# Side-chain recognition between a minibinder and FlgN

The target was the flagellar protein FlgN from Shewanella, a largely helical chain. Its site was an extended surface of leucine-rich helices interspersed with charged and polar side chains. The binder had 64 residues, forming two helices and a tail.

Target sequence: MTNLSHLLSSQHTVLTELKAVISQETKALQSQDADTLLSLASTKATLLDSLKHNDEIIATQPDKSTLKTDATLSQQVSEAKALLAECQQLNAENESLIELSLASLNRFSQALQVSRNSASLTYDEKGRTSSISSLGNNLSA

Starting binder: MSKEKEELLKFIDKEGIKMIRKFSKKNDIGIDEAIDEVKINVKGWLYITSTLKDFKIIFNEDEE

A model of the two together, with the target as the first chain:
């Protein structure tokens, strides 16, 4: 009987942590904190894996029909769904910024490839291209 | 293009450069390698973000 309640409590913990991570993600996007963003992305992936894993465990419980008939379990399910919806709402606000960040990195990658192609025709030692120095000035300055 | 969108794009480009520079220094790798590694991480980040967008709690699927 309490196994489902324990599993739902674990899901609530994961969802609460996920909401906190997504909120920190928003702040890190606003504050130009690149190291924090990479760390948060890793933590987010771990939490999402936990969310999926716990959901699958709950779905295979022999007494899962009590999720609808037991008042306490039904309340825990409603709370988990509400937390998930909050996470998804916050997440959607950040998604467009993440997509723009990837597009920016793709532009940097293309600019670097064009610069290297111009320089590499005369040179094949690592890291020694004069064309890349203007891109490198932006990156190293 | 709107002024707000242009400012957002400039901000994102500036932050991308900072992220690459920090990653390059922290891991003692060249700028080329840093760009590639950061792109892999951002692609994974986007995948996780997109996965959460569509996530549904399986154990209560008879809704709808």
């Amino acid at each position: 009987m309490t196994n489902l309640s324990h599993l739902l409590s674990s899901q609530h913990t994961v969802l609460t942590e996920l909401k906190a991570v997504i909120s920190q993600e928003t702040k890190a996007l606003q504050s130009q904190d690149a190291d924090t963003l990479l760390s948060l992305a890793s933590t987010k992936a771990t939490l999402l894996d936990s969310l999926k894993h716990n959901d699958e465990i709950i779905a295979t419980q022999p007494d899962k029909s009590t999720l609808k008939t037991d008042a306490t379990l039904s309340q825990q399910v409603s709370e988990a769904k509400a937390l998930l919806a909050e996470c998804q709402q916050l997440n959607a606000e950040n998604e467009s910024l993440i997509e723009l960040s990837l597009a920016s990195l793709n532009r940097f990658s293309q600019a670097l490839q064009v610069s290297r192609n111009s320089a590499s025709l005369t040179y094949d030692e690592k890291g020694r291209t004069s064309s890349i120095s203007s891109l490198g000035n932006n990156l190293s300055a | 293009m709107s002024k707000e969108k242009e400012e957002l794009l400039k901000f994102i480009d500036k932050e991308g450069i900072k992220m690459i520079r920090k990653f390059s220094k922290k891991n003692d790798i060249g700028i080329d390698e840093a760009i590639d590694e950061v792109k892999i991480n951002v692609k994974g980040w986007l995948y996780i973000t997109s996965t959460l967008k569509d996530f549904k709690i399986i154990f209560n699927e008879d809704e709808e």

All structures and binding outcomes here were computed, and none was measured. Each variant was built on the template, the best design up to that point, and compared with it. Mutations always refer to the binder.

## I12->T and L52->I

Binder I12 lay against target L100 and S101, while L52 touched target L18, L48, Q88 and N91. Following these mutations, the complex was predicted to be less stable. No reliable pose emerged, leaving the cause uncertain, and the template stood.

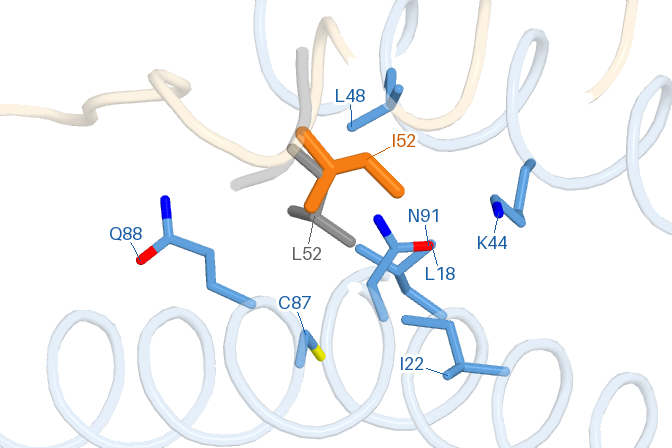
L52->I beside target L18, L48, Q88 and N91, with the old side chain gray, the new one orange and target residues blue. Here and below, any dashes link polar atoms that lie close in one sampled model; the text follows the consensus of the predictions, so the two can differ.

## L8->A, K18->Y, K39->R and I48->L

Binder L8 touched target L97 and L100, K39 hydrogen-bonded to target N106, and I48 met target K44, A45 and L48; K18 had no steady partner. The prediction classed this mutant as affinity-reducing. It could not be placed confidently, so no single mutation could be blamed.

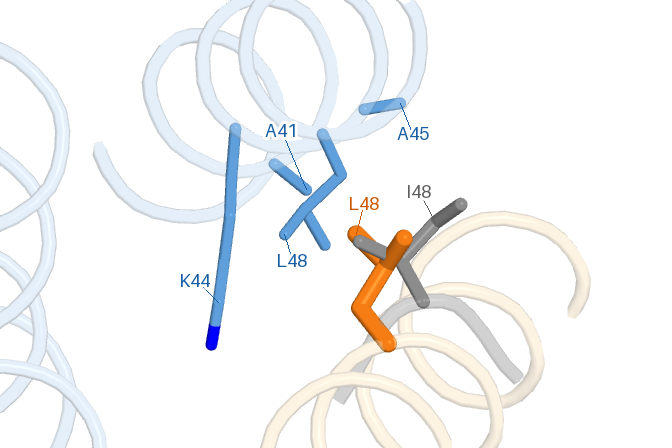
I48->L beside target A41, K44, A45 and L48.

## L9->Q and I58->F

Binder L9 rested on target L100, and I58, in the tail, on target D55 and A59. In comparison to the template, this binder showed a large predicted gain in affinity and replaced it. Q9 hydrogen-bonded to the backbone of target L100. F58 reached target L8, I58, V77, A80 and K81, taking over some contacts from binder F59. The ring probably filled this mostly nonpolar patch well, though Q9 may have shared the credit.

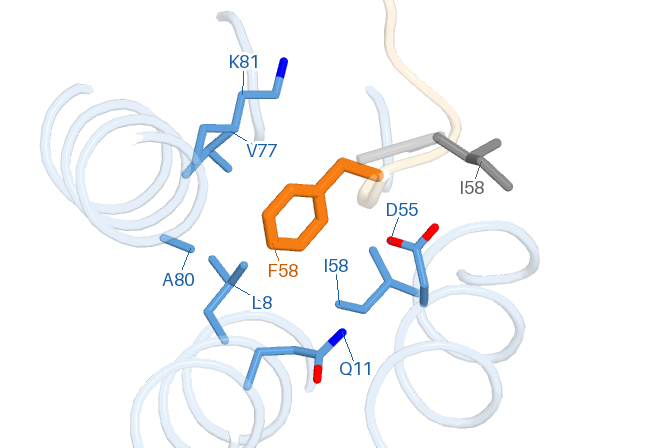
I58->F among target L8, I58, V77, A80 and K81.

## F11->W and I48->Y

Binder F11 grazed target Q30, and I48 sat against target A41, K44 and A45. In this variant, the modelled association was much weaker than in the template. No dependable pose was found; either larger side chain may have crowded the interface.

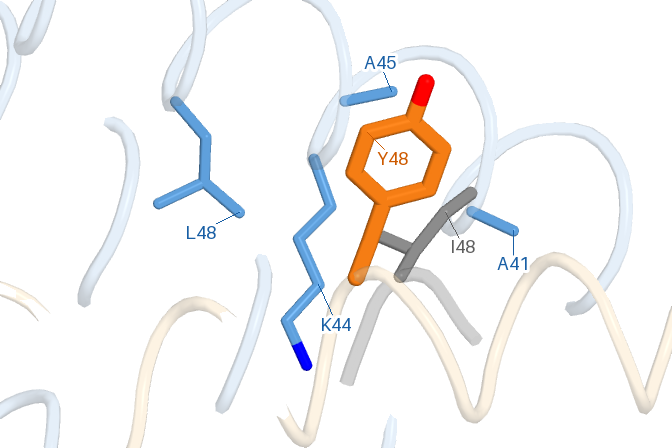
I48->Y beside target A41, K44 and A45.

## G16->A, I17->L and M19->E

Binder G16 brushed target Q32 and F108, I17 touched target F108, L135 and L139, and M19 met target Q32 and A34. If the binder carried these mutations, its affinity was expected to rise, so this became the template. A16 settled against Q32, L17 retained F108 and L139, and E19 retained A34. Alanine may also have steadied the helix.

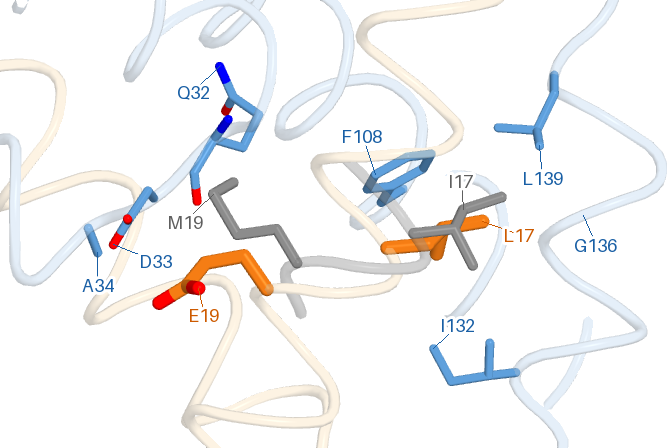
I17->L and M19->E with target Q32, A34, F108 and L139.

## F23->K, W45->Y, L46->K and F59->K

Binder F23 lacked a steady partner, W45 touched target L29, A34 and L37, L46 touched target I98, and F59 made a backbone hydrogen bond to target D55. Following these mutations, the computed complex was more stable, and all were carried forward. K23 and K46 formed salt bridges with target D35 and E99, respectively, Y45 hydrogen-bonded to target E25, and K59 hardly engaged. Pairing with three acidic groups plausibly explained the gain.

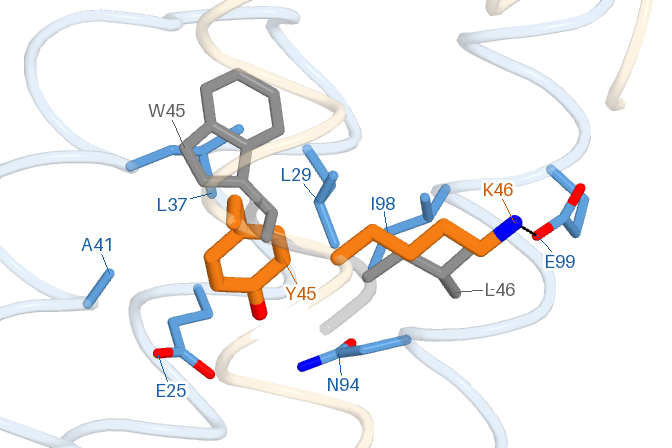
W45->Y and L46->K with target E25, L29, L37, I98 and E99.

## D32->E and N41->Q

Binder D32 formed a salt bridge with target R116, while N41 skimmed target A34, D35 and L38. This mutant was predicted to be affinity-enhancing and became the template. E32 kept the bridge and reached target L112; Q41 packed against A34 and L38 and hydrogen-bonded to D35. An extra methylene at each position apparently improved reach without altering the chemistry.

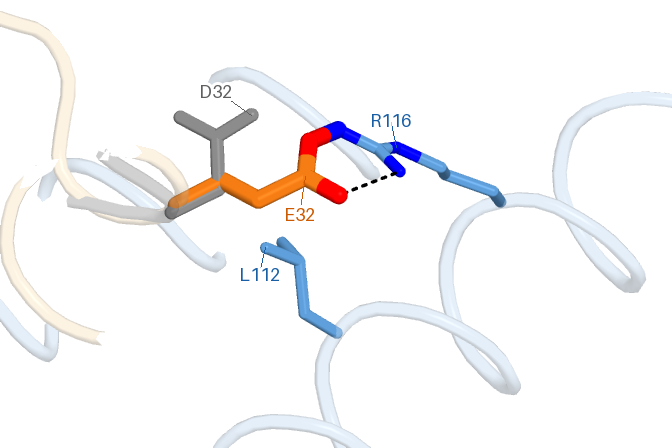
D32->E with target L112 and R116.

## L17->K, K53->Q and F58->N

Binder L17 touched target F108, K53 made a backbone hydrogen bond to target Q88, and F58 occupied the patch around target V77. Relative to the template, this binder showed a predicted loss of affinity. K17 still met F108 and Q53 added hydrogen bonds, but N58 kept only its backbone bond to target D55. Losing the ring's packing was the likeliest cause.

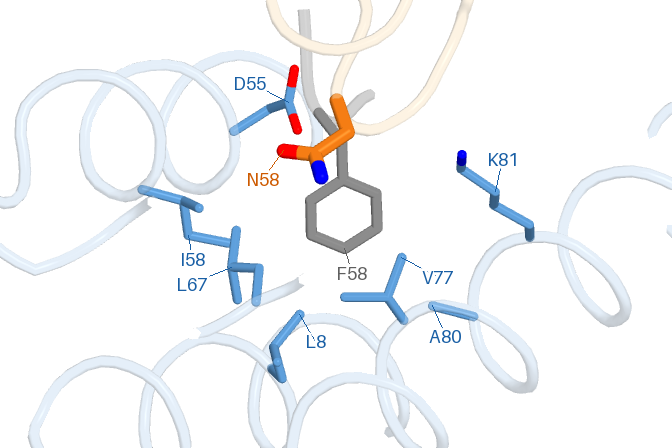
F58->N among target L8, D55, I58, V77 and A80.

## E19->W and K23->H

Binder E19 touched target Q32 and the like-charged D33, while K23 paired with target D35. In this variant, predicted binding was far weaker than in the template. W19 lay against Q32 and target A34, and H23 lost the salt bridge. A bulky ring and a mostly neutral histidine probably suited this acidic region poorly.

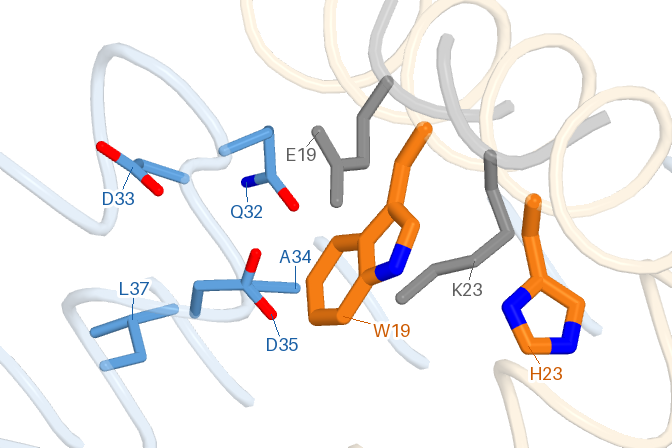
E19->W and K23->H beside target Q32, D33, A34 and D35.

## Q9->K, I31->K, Q41->M and F58->S

Binder Q9 hydrogen-bonded to target L100 and S104, and Q41 to target D35. I31 had no steady contact, and F58 covered the patch at target V77. With these mutations, affinity was expected to fall sharply. K9 and M41 lost those hydrogen bonds, K9 sat near the positive target R107, K31 made only glancing contacts, and S58 gave up the ring's packing. Several losses probably added together.

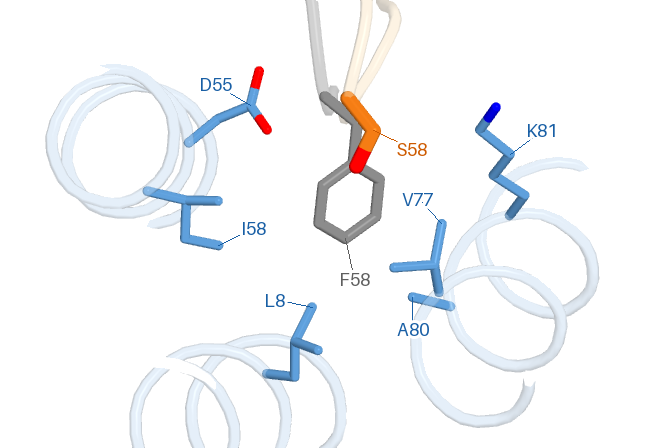
F58->S among target L8, D55, I58, V77 and A80.

## E32->R, I35->E and N60->V

Binder E32 paired with target R116, I35 rested on target F108, and N60 grazed target A59. Following these mutations, the modelled complex was less stable. R32 faced R116 with a like charge, which probably outweighed a new hydrogen bond from E35 to target S109 and the packing of V60 against target A59 and K64.

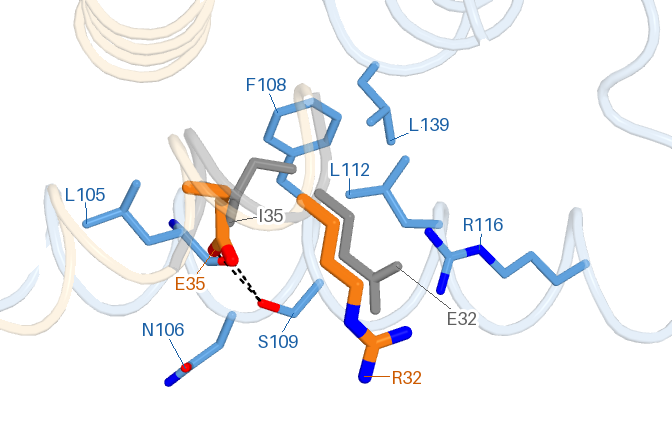
E32->R and I35->E with target F108, S109, L112 and R116.

## Y45->W, K59->L and D62->E

Binder Y45 hydrogen-bonded to target E25 amid target L29, L37, A41 and I98. K59 brushed target D55, and D62 lay free. The prediction classed this mutant as strongly affinity-reducing. W45 retained some packing but lost E25, and binder Q41 lost its bond to target D35. The tail substitutions gained no contacts of their own, suggesting that tryptophan was the main cause.

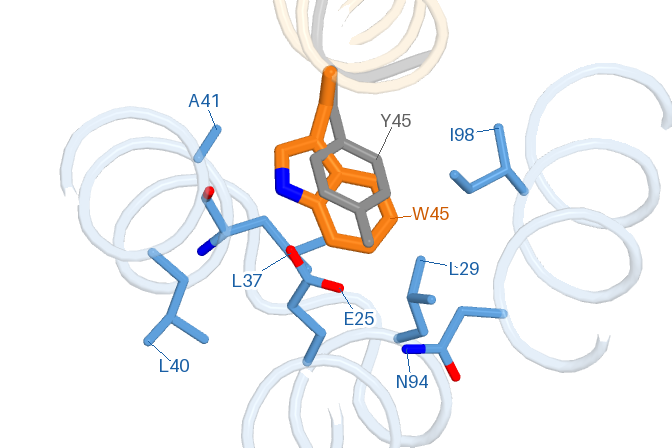
Y45->W among target E25, L29, L37, A41 and I98.

## K23->L and L52->T

Binder K23 paired with target D35, and L52 packed against target Q88 and N91. Compared with the template, this binder showed a large computed loss of affinity. L23 found no partner, Q41 again lost D35, and T52 touched target K44 and N91. Besides the lost polar contacts, branching near the backbone may have hurt at position 52, as the earlier isoleucine also suggested.

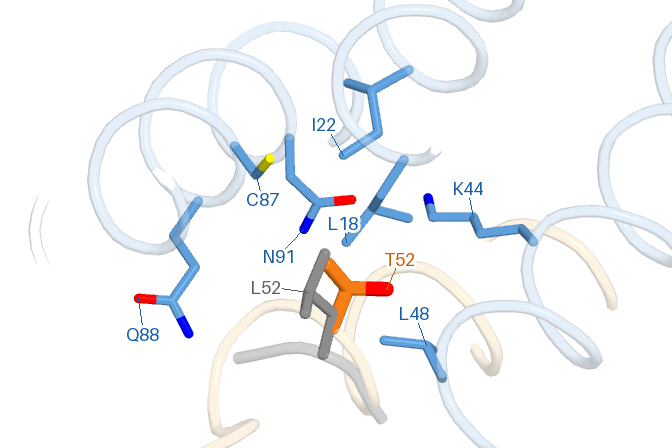
L52->T beside target K44, L48, Q88 and N91.

## E19->L and I35->M

Binder E19 lay beside target Q32 and D33, and I35 against target F108. In this variant, the predicted association was much weaker than in the template. L19 shifted to target A34, M35 kept F108 and added target S109, and the bridge from binder K23 to target D35 disappeared. Like tryptophan, leucine at position 19 may have disturbed this polar region.

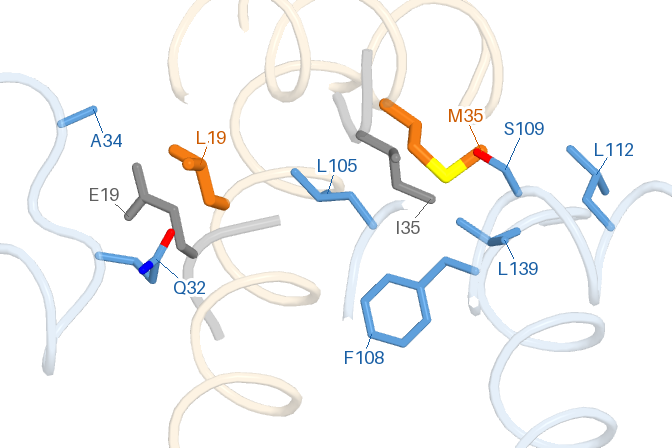
E19->L and I35->M with target Q32, A34, F108 and S109.

## E15->R, E19->R and I31->Y

Binder E15 touched target S31 and Q32, E19 touched target Q32 and D33, and I31 had no steady partner. If the binder carried these mutations, its affinity was expected to hold roughly steady, and the template was retained. R15 hydrogen-bonded to the S31 backbone and R19 to Q32, perhaps offsetting the loss of the K23 salt bridge. Y31 only grazed target L112.

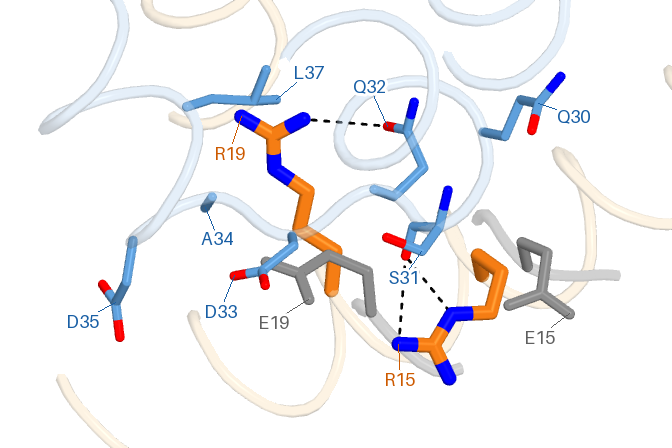
E15->R and E19->R beside target S31, Q32, D33 and D35.

## V38->T and E61->M

Binder V38 rested on target L105, and E61 on target K68. Following these mutations, the computed complex was about equally stable, so neither was kept. T38, similar in shape to valine, preserved its contact. M61 added target L67 and V77, but these contacts brought no evident net benefit.

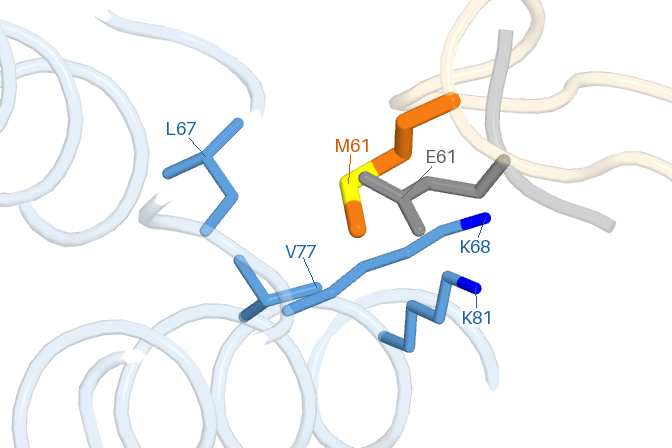
E61->M with target L67, K68 and V77.

## What FlgN wanted from a binder

The best design was the template established by D32->E and N41->Q. It ranked far above the start and had a confidently predicted interface.

Final binder: MSKEKEELQKFIDKEALKEIRKKSKKNDIGIEEAIDEVKIQVKGYKYITSTLKDFKIFKNEDEE

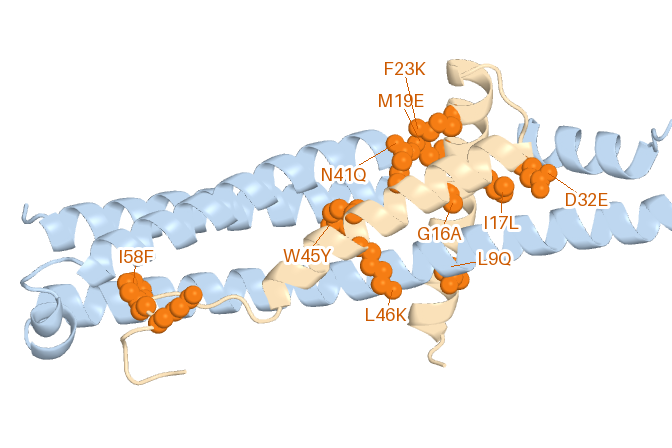
The whole final complex, with the target pale blue, the binder pale orange and side chains changed from the start as orange spheres.

Because mutations came in groups, individual preferences remained inferences. The predictions favored phenylalanine at binder position 58, against target L8, I58, V77 and A80, and tyrosine at 45, combining nonpolar packing with a hydrogen bond to target E25. Binder L17, I20 and I35 covered target F108, while I12, I48 and L52 supplied further packing.

Around these contacts, the predictions favored matched polar partners: glutamate at 32 for target R116, lysines at 23 and 46 for target D35 and E99, and glutamines at 9 and 41 for hydrogen bonding. Position 19 accommodated either charge. The changes to avoid, by these predictions, were small polar residues at 58, large hydrophobic ones at 19, tryptophan at 45, isoleucine or threonine at 52, and positive charges facing target R107 or R116.